# Changing a nanobody against a RelE/StbE family toxin

The starting design is a nanobody (VHH) that rests its binding loops, CDR1 to CDR3, on a mostly helical face of the addiction module RelE/StbE family toxin from Dielma fastidiosa. Every structure and outcome here comes from computation rather than experiment.

Target sequence: MNYNLHYSPESFRDLEEIWSYIALELCNNEAADKMLDAIMNEIDKLIDFPNMGAALANIINIETNYRYIISDNYMIFYRIEQTDIYIDRILYTRRDYVHILFK

Starting design: QVQLVESGGGLVQAGDSLRVSCAGSGFTYRILTMGWFRQAPGKEREFVASITIAGTTNYADSVRGRFTISRDNAESMMYLQMNSLKPEDTAVYYCAASNSFPTLRHIPQSYLYWGQGTQVTVSS

Structure prediction before any mutation:
């Protein structure tokens, strides 16, 4: 079964924000590039293992079909729709992601 | 490997509009920043515009307000809409790409992949 991977516009903005924080505020371009590479490599695994993430409903009191994987300090929120994988958000683990995802 | 192919160049009159395109292939889903550069005969390659995968744009002062950069991430395409063209815009236009969000988006050294260029000639 071949799955197709789709990044949302918001997830691309999330990636640019993550890069900008590490590269510009922490002054480390190499670490910023490595972090983005790590996040995107973890996301690529979903093509072969779409259910490798955990169900978000297991840790919050909201009925949802969101799943998540973790790369370093970032949670990657995604959904599976037939053979399509939608990357919705990529957020720092200590952010209020419930508010961000369910507004 | 990422490959970039420009198209849409040609001969136009001053004041005309022209759209040049860049088609990407290979590992284009990892191309986080793209840009347009141009080079006139006897001059160094100069920055025109850049756009990130998130849609953040930058323009050289000489083209701001006249040129618009855009990209279609799903089709791996980048475009440069050039309005109010001047003879000074005559150059070979190059598509460039990076796997990162470089801090200095206006210098050629920030870009790893390059197309072969498309000629734009603006006659007076």
């Amino acid at each position: 079964m071949n799955y197709n991977l789709h990044y949302s516009p918001e997830s691309f903005r999330d990636l640019e924000e993550i890069w900008s924080y590490i590269a510009l505020e922490l002054c480390n371009n190499e670490a910023a590039d490595k972090m983005l590479d790590a996040i995107m490599n973890e996301i690529d695994k979903l093509i072969d293992f779409p259910n490798m993430g955990a169900a978000l409903a297991n840790i919050i009191n909201i009925e949802t079909n969101y799943r998540y994987i973790i790369s370093d300090n970032y949670m990657i929120f995604y959904r599976i729709e037939q053979t399509d994988i939608y990357i919705d958000r990529i957020l720092y683990t200590r952010r209020d992601y419930v508010h961000i995802l369910f507004k | 490997q990422v490959q970039l192919v420009e198209s849409g160049g040609g001969l136009v009159q001053a004041g005309d509009s022209l759209r040049v395109s860049c088609a990407g292939s290979g590992f284009t889903y990892r191309i986080l920043t793209m840009g347009w550069f141009r080079q006139a005969p006897g001059k160094e390659r100069e920055f025109v515009a850049s756009i990130t995968i998130a849609g953040t744009t930058n323009y050289a002062d000489s083209v701001r307000g006249r040129f618009t950069i855009s990209r279609d991430n799903a089709e791996s395409m980048m475009y440069l809409q050039m309005n109010s063209l001047k003879p000074e815009d005559t150059a070979v236009y190059y598509c460039a790409a990076s796997n990162s969000f470089p801090t200095l988006r206006h210098i050629p050294q920030s870009y790893l992949y390059w197309g072969q260029g498309t000629q734009v000639t603006v006659s007076s």

Numbering runs sequentially along each chain, not by an antibody scheme. Residues belong to the binder unless labelled as the target's.

In CDR1, Arg30 forms salt bridges with target Asp37 and Asp44, hydrogen-bonds to target Asn41, and joins Leu32 against target Met40. In CDR2, Ile53 and Ala54 cover target Phe12, while Thr52 and Thr56 hydrogen-bond to target Glu16. In CDR3, Ser100 hydrogen-bonds to target Asp33, Phe101 lies against target Leu15, Glu16 and Trp19, and Arg105 pairs with target Glu16.

Each trial is made on, and compared with, the incumbent, meaning the best design so far.

## p.Phe101Arg

Q: What happens when arginine replaces the aromatic ring at position 101?

A: The change is computed to be strongly unfavorable. Phe101 packs against target Leu15, Glu16 and Trp19, whereas the variant cannot be placed reliably. A charged group probably suits this largely nonpolar patch poorly. The starting design remains the incumbent.

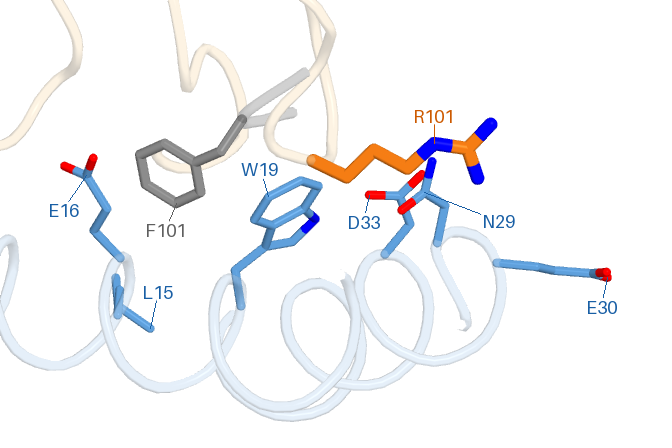
The p.Phe101Arg variant is laid onto the incumbent's pose, with the old side chain gray, the new one orange, and target Leu15, Glu16, Trp19, Asn29, Glu30 and Asp33 blue. In every panel, a dashed line is a polar contact in that particular model; only those that persist from model to model count as bonds in the text.

## p.Thr56Leu/p.Arg105Ser

Q: How does the design fare with leucine at 56 and serine at 105?

A: This pair is computed to be unfavorable and is not kept. Leu56 only grazes target Glu16, lacking the hydroxyl with which threonine hydrogen-bonds to it. Ser105 gives up the salt bridge to that residue and finds no lasting partner. The cost cannot be assigned to either change alone.

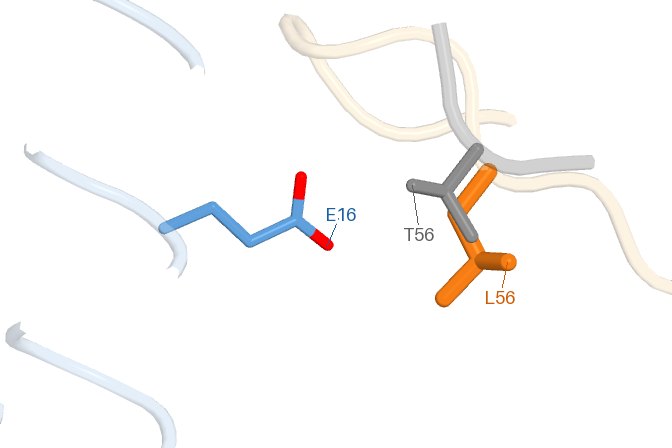
The p.Thr56Leu change is shown beside target Glu16.

## p.Arg30Asp

Q: What follows from reversing the charge at position 30 in CDR1?

A: The reversal is computed to be strongly unfavorable. Arg30 engages target Asp37, Met40, Asn41 and Asp44, but with aspartate no dependable pose emerges. The shorter, negative side chain probably loses that reach and is repelled by the target's aspartates.

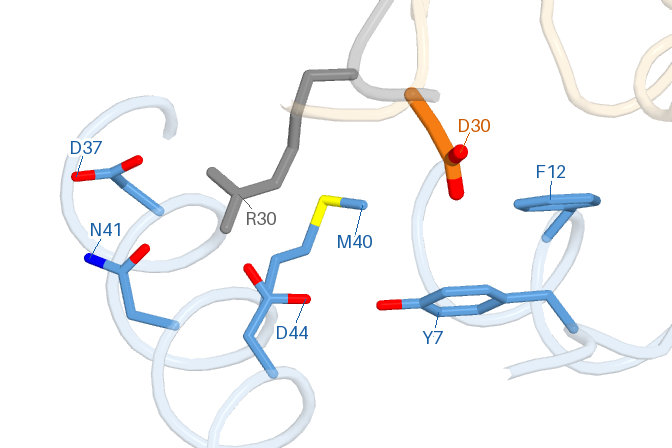
Overlaid on the incumbent's pose, p.Arg30Asp appears with target Tyr7, Phe12, Asp37, Met40, Asn41 and Asp44.

## p.Tyr29Arg/p.Phe101Asp/p.Pro102Phe/p.Thr103Ile

Q: What if position 29 changes along with a stretch of CDR3?

A: Together, these changes are computed to be strongly unfavorable, and the binder's placement becomes uncertain. In the incumbent, Tyr29 skims target Met40, and Pro102 and Thr103 skim target Trp19. Replacing the well-packed Phe101 with an acid is a plausible cause, though this trial does not isolate it.

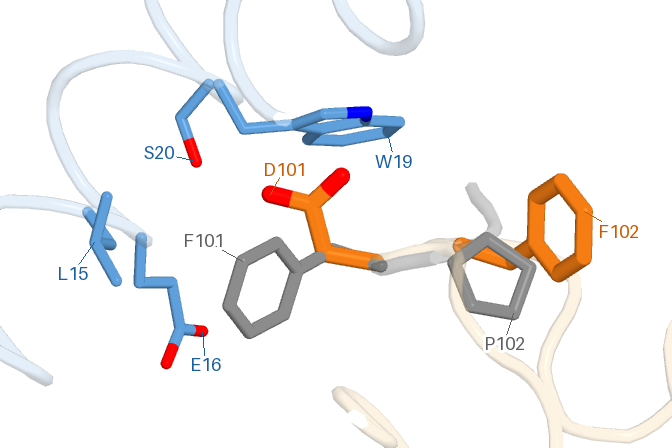
The p.Phe101Asp/p.Pro102Phe changes are superimposed on the incumbent's pose near target Leu15, Glu16, Trp19 and Ser20.

## p.Tyr29Glu/p.Thr56Ser/p.Thr103Arg/p.Arg105Ser

Q: How does this rearrangement of charged and polar side chains turn out?

A: It is computed to be strongly unfavorable. The changes alter Thr56 and Arg105, partners of target Glu16, and put charges where the incumbent brushes target Met40, Trp19 and Leu24. Those nonpolar neighbors may matter, but without a trustworthy pose the cause stays open.

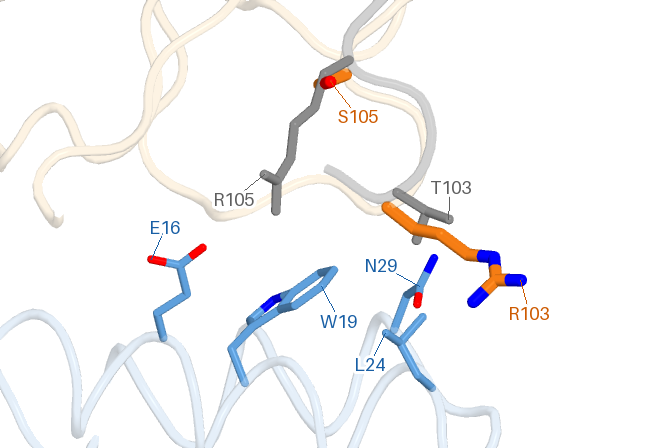
Target Glu16, Trp19, Leu24 and Asn29 are drawn with p.Thr103Arg/p.Arg105Ser.

## p.Leu32Asn

Q: What does a polar side chain of similar size do at position 32?

A: Asparagine here is computed to be strongly unfavorable. Leu32 in CDR1 rests on target Met40, and the variant has no well-defined placement. Since the size changes little, leucine's nonpolar character probably matters, either for that contact or for supporting the loop.

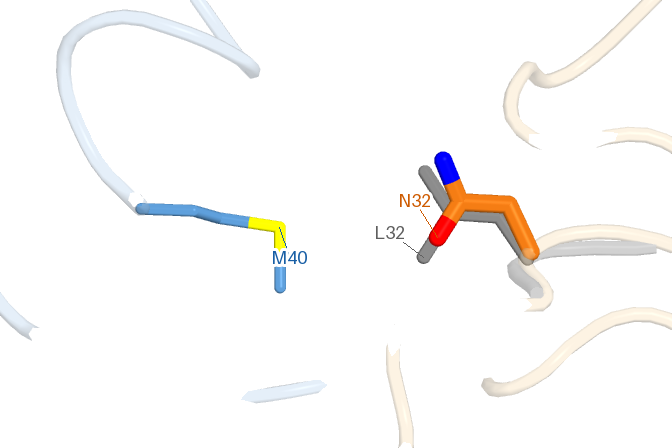
Laid onto the incumbent's pose, p.Leu32Asn is shown with target Met40.

## p.Phe101Ile/p.Pro102Tyr

Q: What if the aromatic ring moves one position along CDR3, leaving isoleucine behind?

A: The result is computed to be strongly unfavorable. Ile101 still meets target Glu16 and Trp19 but loses target Leu15, while Tyr102 lies against target Trp19 more fully than proline does. The added packing may not make up for phenylalanine's reach, and losing proline could also alter the loop.

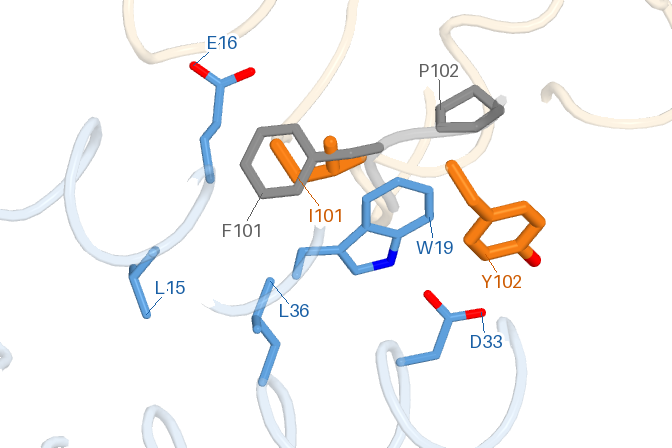
The p.Phe101Ile/p.Pro102Tyr pair appears with target Leu15, Glu16, Trp19, Asp33 and Leu36.

## p.Arg30Tyr/p.Thr52Leu/p.Ile53Phe/p.Thr103Tyr

Q: How does a more aromatic, less polar binding surface fare?

A: This set is computed to be strongly unfavorable, with no convincing pose. Tyr30 cannot form arginine's salt bridges, and Leu52 lacks a hydroxyl for target Glu16. Rings at 53 and 103 might also crowd target Phe12 and Trp19, so several explanations fit.

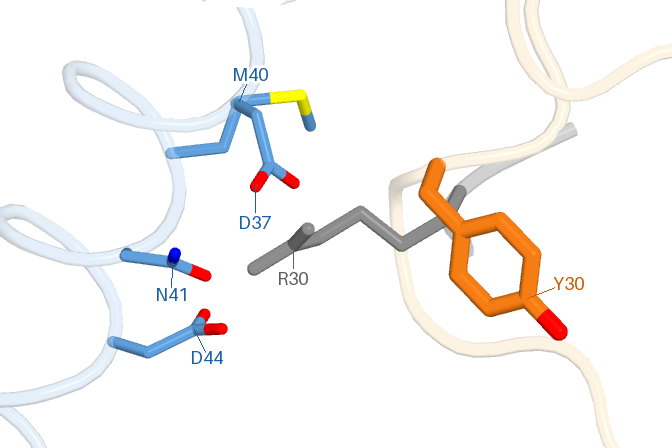
An overlay on the incumbent's pose shows p.Arg30Tyr with target Asp37, Met40, Asn41 and Asp44.

## p.Tyr29Phe/p.Thr52Ala/p.Ala54Ser/p.Ser100Asp

Q: What comes of these changes, spread across all the loops?

A: They are computed to be strongly unfavorable, leaving the complex unresolved. Ala52 cannot keep the hydrogen bond to target Glu16, and Asp100 puts an acid where serine bonds to target Asp33, which could cause repulsion. The hydroxyls removed at 29 and added at 54 cannot be judged separately.

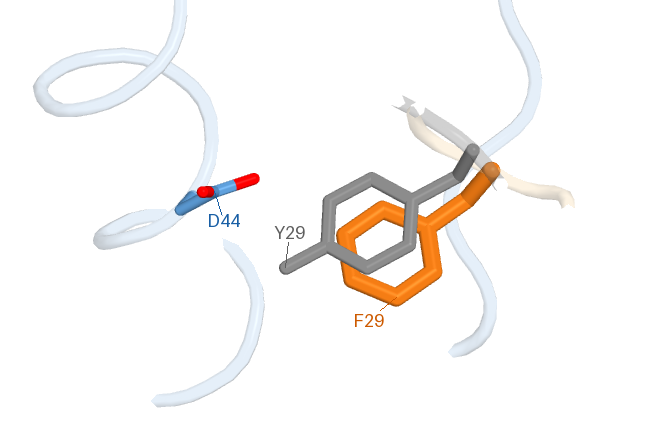
The p.Tyr29Phe change is drawn with target Asp44.

## p.Gly55Glu

Q: What happens when a glycine in CDR2 becomes glutamate?

A: The change is computed to be favorable, and this variant becomes the incumbent. Neither Gly55 nor Glu55 keeps a consistent contact with the target, so contacts at this position do not explain the gain. An effect on loop shape or overall charge is possible.

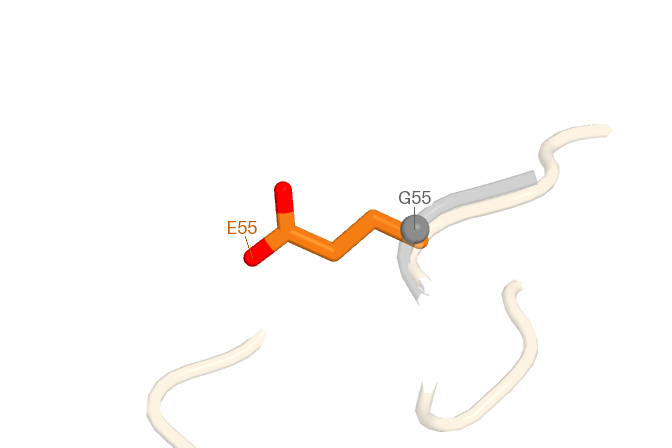
The p.Gly55Glu change is shown with no target residue near enough to draw.

## p.Tyr29Ser/p.Arg30Gly/p.Ile53Met/p.Phe101Asp

Q: With Glu55 in place, what do smaller residues at 29, 30 and 101 do alongside methionine at 53?

A: The combination is computed to be strongly unfavorable, and no reliable arrangement is found. In this incumbent, Tyr29 and Arg30 engage target Asp44, Ile53 covers target Phe12, and Phe101 also reaches target Leu36. Removing so much contacting surface probably leaves too little to orient the binder.

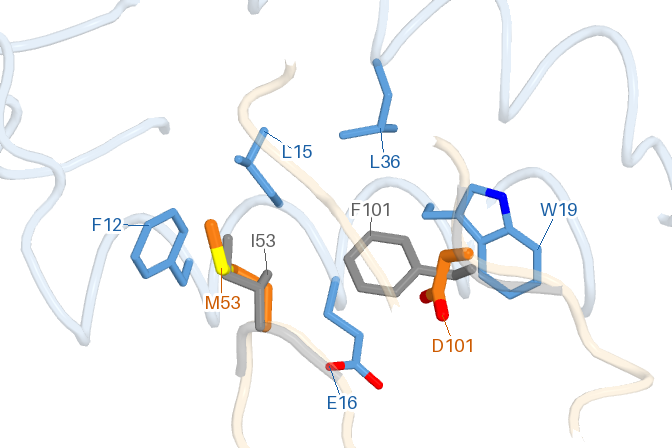
Set onto the incumbent's pose, p.Ile53Met/p.Phe101Asp appears with target Phe12, Leu15, Glu16, Trp19 and Leu36.

## p.Pro102Arg/p.Ser110Glu

Q: How does CDR3 respond to an added positive and an added negative charge?

A: This pair is computed to be favorable and is carried forward with Glu55. Arg102, like proline, only brushes target Trp19, and position 110 has no regular target partner before or after. These contacts offer no clear explanation, and neither change can take the credit alone.

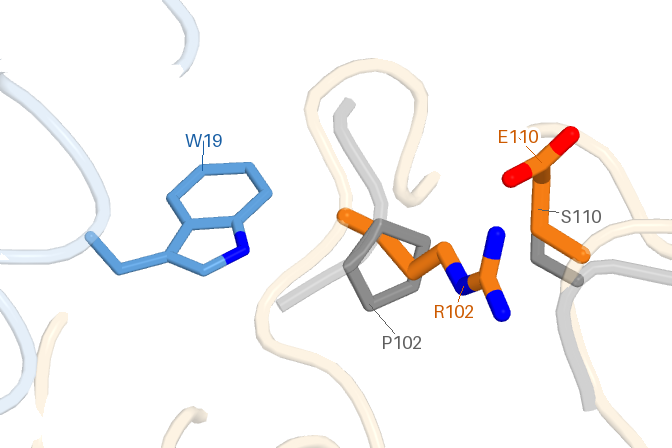
Target Trp19 is drawn with p.Pro102Arg/p.Ser110Glu.

## p.His106Tyr

Q: What does exchanging histidine for tyrosine at 106 do?

A: The exchange is computed to be about neutral, so the incumbent stays. Neither ring holds a contact with the target from this CDR3 position. Elsewhere, Phe101 gains packing against target Leu36, without an evident benefit.

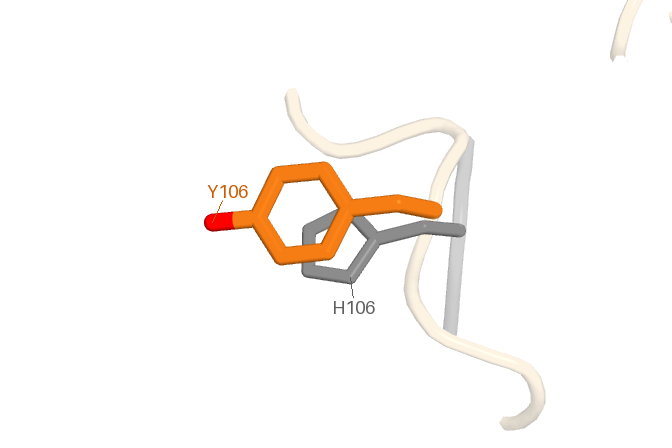
The p.His106Tyr change appears without target residues, as none lies close enough.

## p.Tyr29Phe/p.Thr103Ser

Q: What if position 29 loses a hydroxyl and position 103 a methyl group?

A: These trims are computed to be strongly unfavorable, and the pose becomes uncertain. In the current incumbent, Tyr29 hydrogen-bonds to the backbone of target Leu5, in a strand, and packs against target Leu5, Tyr7 and Phe12. Thr103 rests on target Trp19 and Leu24. Phenylalanine cannot make that hydrogen bond, a plausible cause, although Ser103 may contribute.

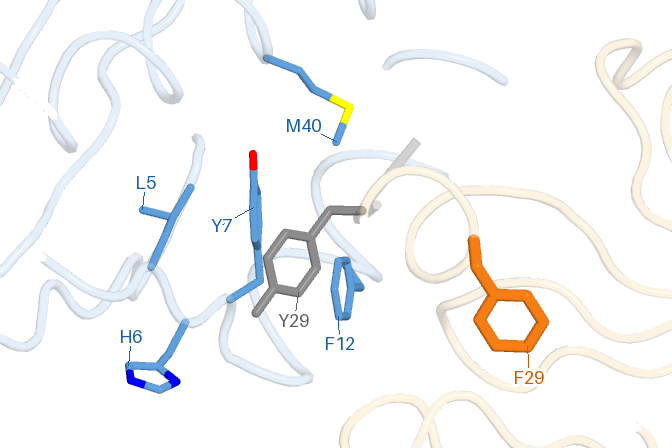
Superimposed on the incumbent's pose, p.Tyr29Phe is shown with target Leu5, His6, Tyr7, Phe12 and Met40.

## p.Arg30Val

Q: How does a short, nonpolar side chain fare at position 30?

A: Valine is computed to be strongly unfavorable. It still touches target Met40 but loses the salt bridges to target Asp37 and Asp44 and the hydrogen bond to target Asn41. Tyr29 also loses its bond to target Leu5 and its packing against target Tyr7. This suggests that arginine's polar contacts help to position its neighbor too.

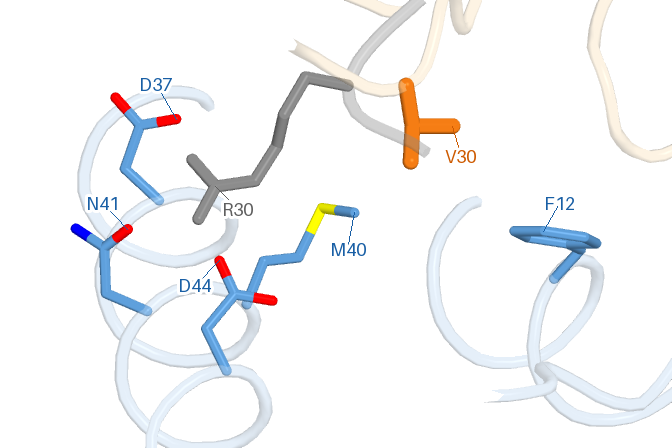
The p.Arg30Val change is shown among target Phe12, Asp37, Met40, Asn41 and Asp44.

## p.Thr103Asn/p.Arg105Glu/p.His106Tyr/p.Tyr111Asp

Q: What results from this more acidic version of CDR3?

A: The set is computed to be favorable, and all of it enters the incumbent. Position 103 gives up its packing against target Trp19 and Leu24, position 105 loses its salt bridge to target Glu16, and none of the new residues engages the target consistently. The contacts do not explain the gain, but those old interactions appear dispensable in this setting.

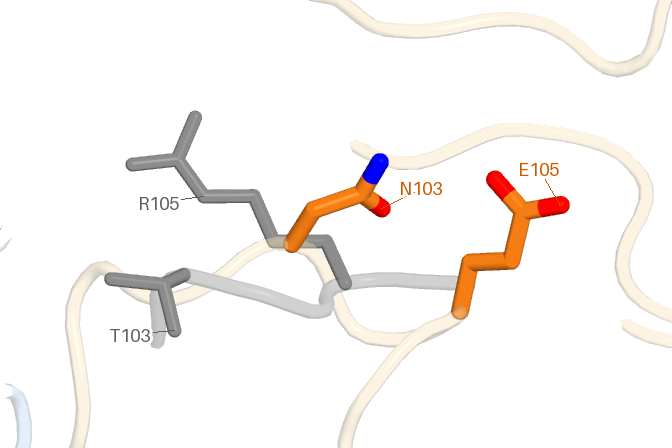
The old binder is laid onto the new pose to show p.Thr103Asn/p.Arg105Glu, with no target residue close enough to draw.

## p.Ser100Lys

Q: What happens when lysine replaces the serine facing target Asp33?

A: This change is computed to be strongly unfavorable. Lys100 lies against target Asp33 without keeping serine's hydrogen bond or forming a salt bridge. Instead, Arg102 pairs with that aspartate and leaves target Asn29. The site probably suits a short hydrogen-bonding group better than a long, charged one.

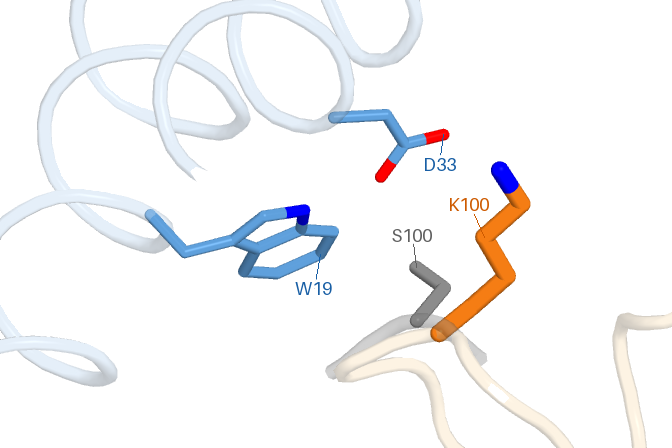
Target Trp19 and Asp33 are drawn beside p.Ser100Lys.

## p.Ala54Arg

Q: How does arginine compare with alanine at position 54 in CDR2?

A: It is computed to be unfavorable, and the incumbent stands. Arg54 keeps alanine's packing against target Phe12, Arg13 and Glu16 and adds a salt bridge to the last, while Leu32 gains contact with target Phe12. However, the new charge sits near target Arg13, and Thr52 and Thr56 lose their hydrogen bonds to target Glu16. Repulsion and the displaced threonines probably outweigh the gains.

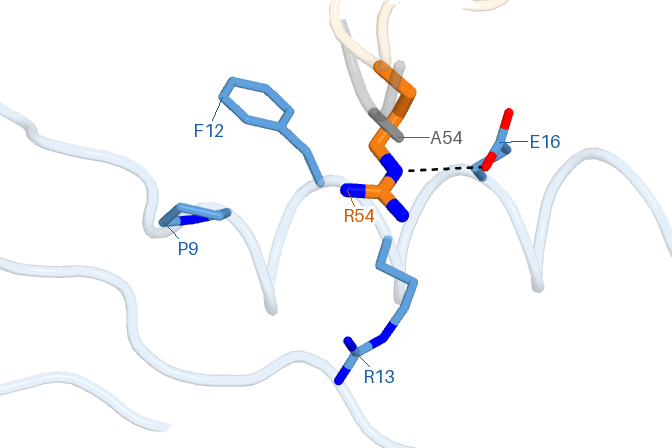
The p.Ala54Arg change appears with target Pro9, Phe12, Arg13 and Glu16.

## The final design and what the target wants

The best design carries p.Gly55Glu/p.Pro102Arg/p.Thr103Asn/p.Arg105Glu/p.His106Tyr/p.Ser110Glu/p.Tyr111Asp. It is computed to be strongly favorable relative to the start, and its interface is predicted with confidence.

Final sequence: QVQLVESGGGLVQAGDSLRVSCAGSGFTYRILTMGWFRQAPGKEREFVASITIAETTNYADSVRGRFTISRDNAESMMYLQMNSLKPEDTAVYYCAASNSFRNLEYIPQEDLYWGQGTQVTVSS

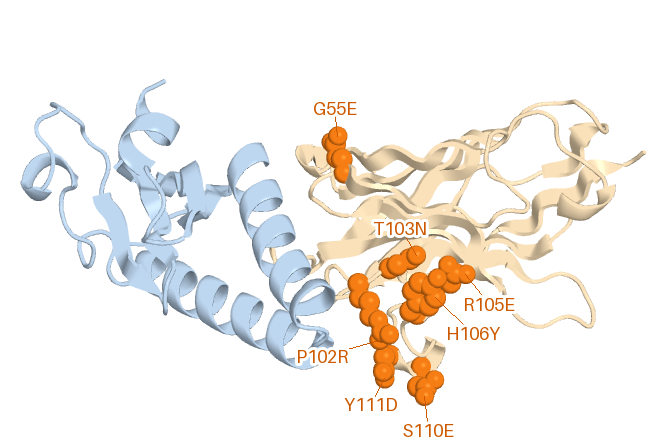
The whole final complex shows the target in pale blue and the binder in pale orange, with side chains that differ from the start as orange spheres.

The predictions favor a long, positive side chain, Arg30, across target Asp37 and Asp44, and an aromatic ring, Phe101, against target Leu15, Glu16, Trp19 and Leu36. They also favor nonpolar leucine over asparagine at 32. Tyr29 bonds to the target's strand and Ile53 covers target Phe12, although neither is tested alone.

Around these residues, the predictions favor small side chains: Ala54 beside target Arg13, the hydroxyls of Thr52 and Thr56 at target Glu16, and Ser100 at target Asp33. Arg102 adds packing against target Trp19 and Asn29.

The changes to avoid, on these predictions, are removing the positive charge at 30, putting a charge at 101, and placing long basic residues at 54 or 100 merely because a target acid lies nearby. The computed gains come from leaving this core intact and changing its surroundings, mostly toward negative charge, for reasons the contacts do not establish.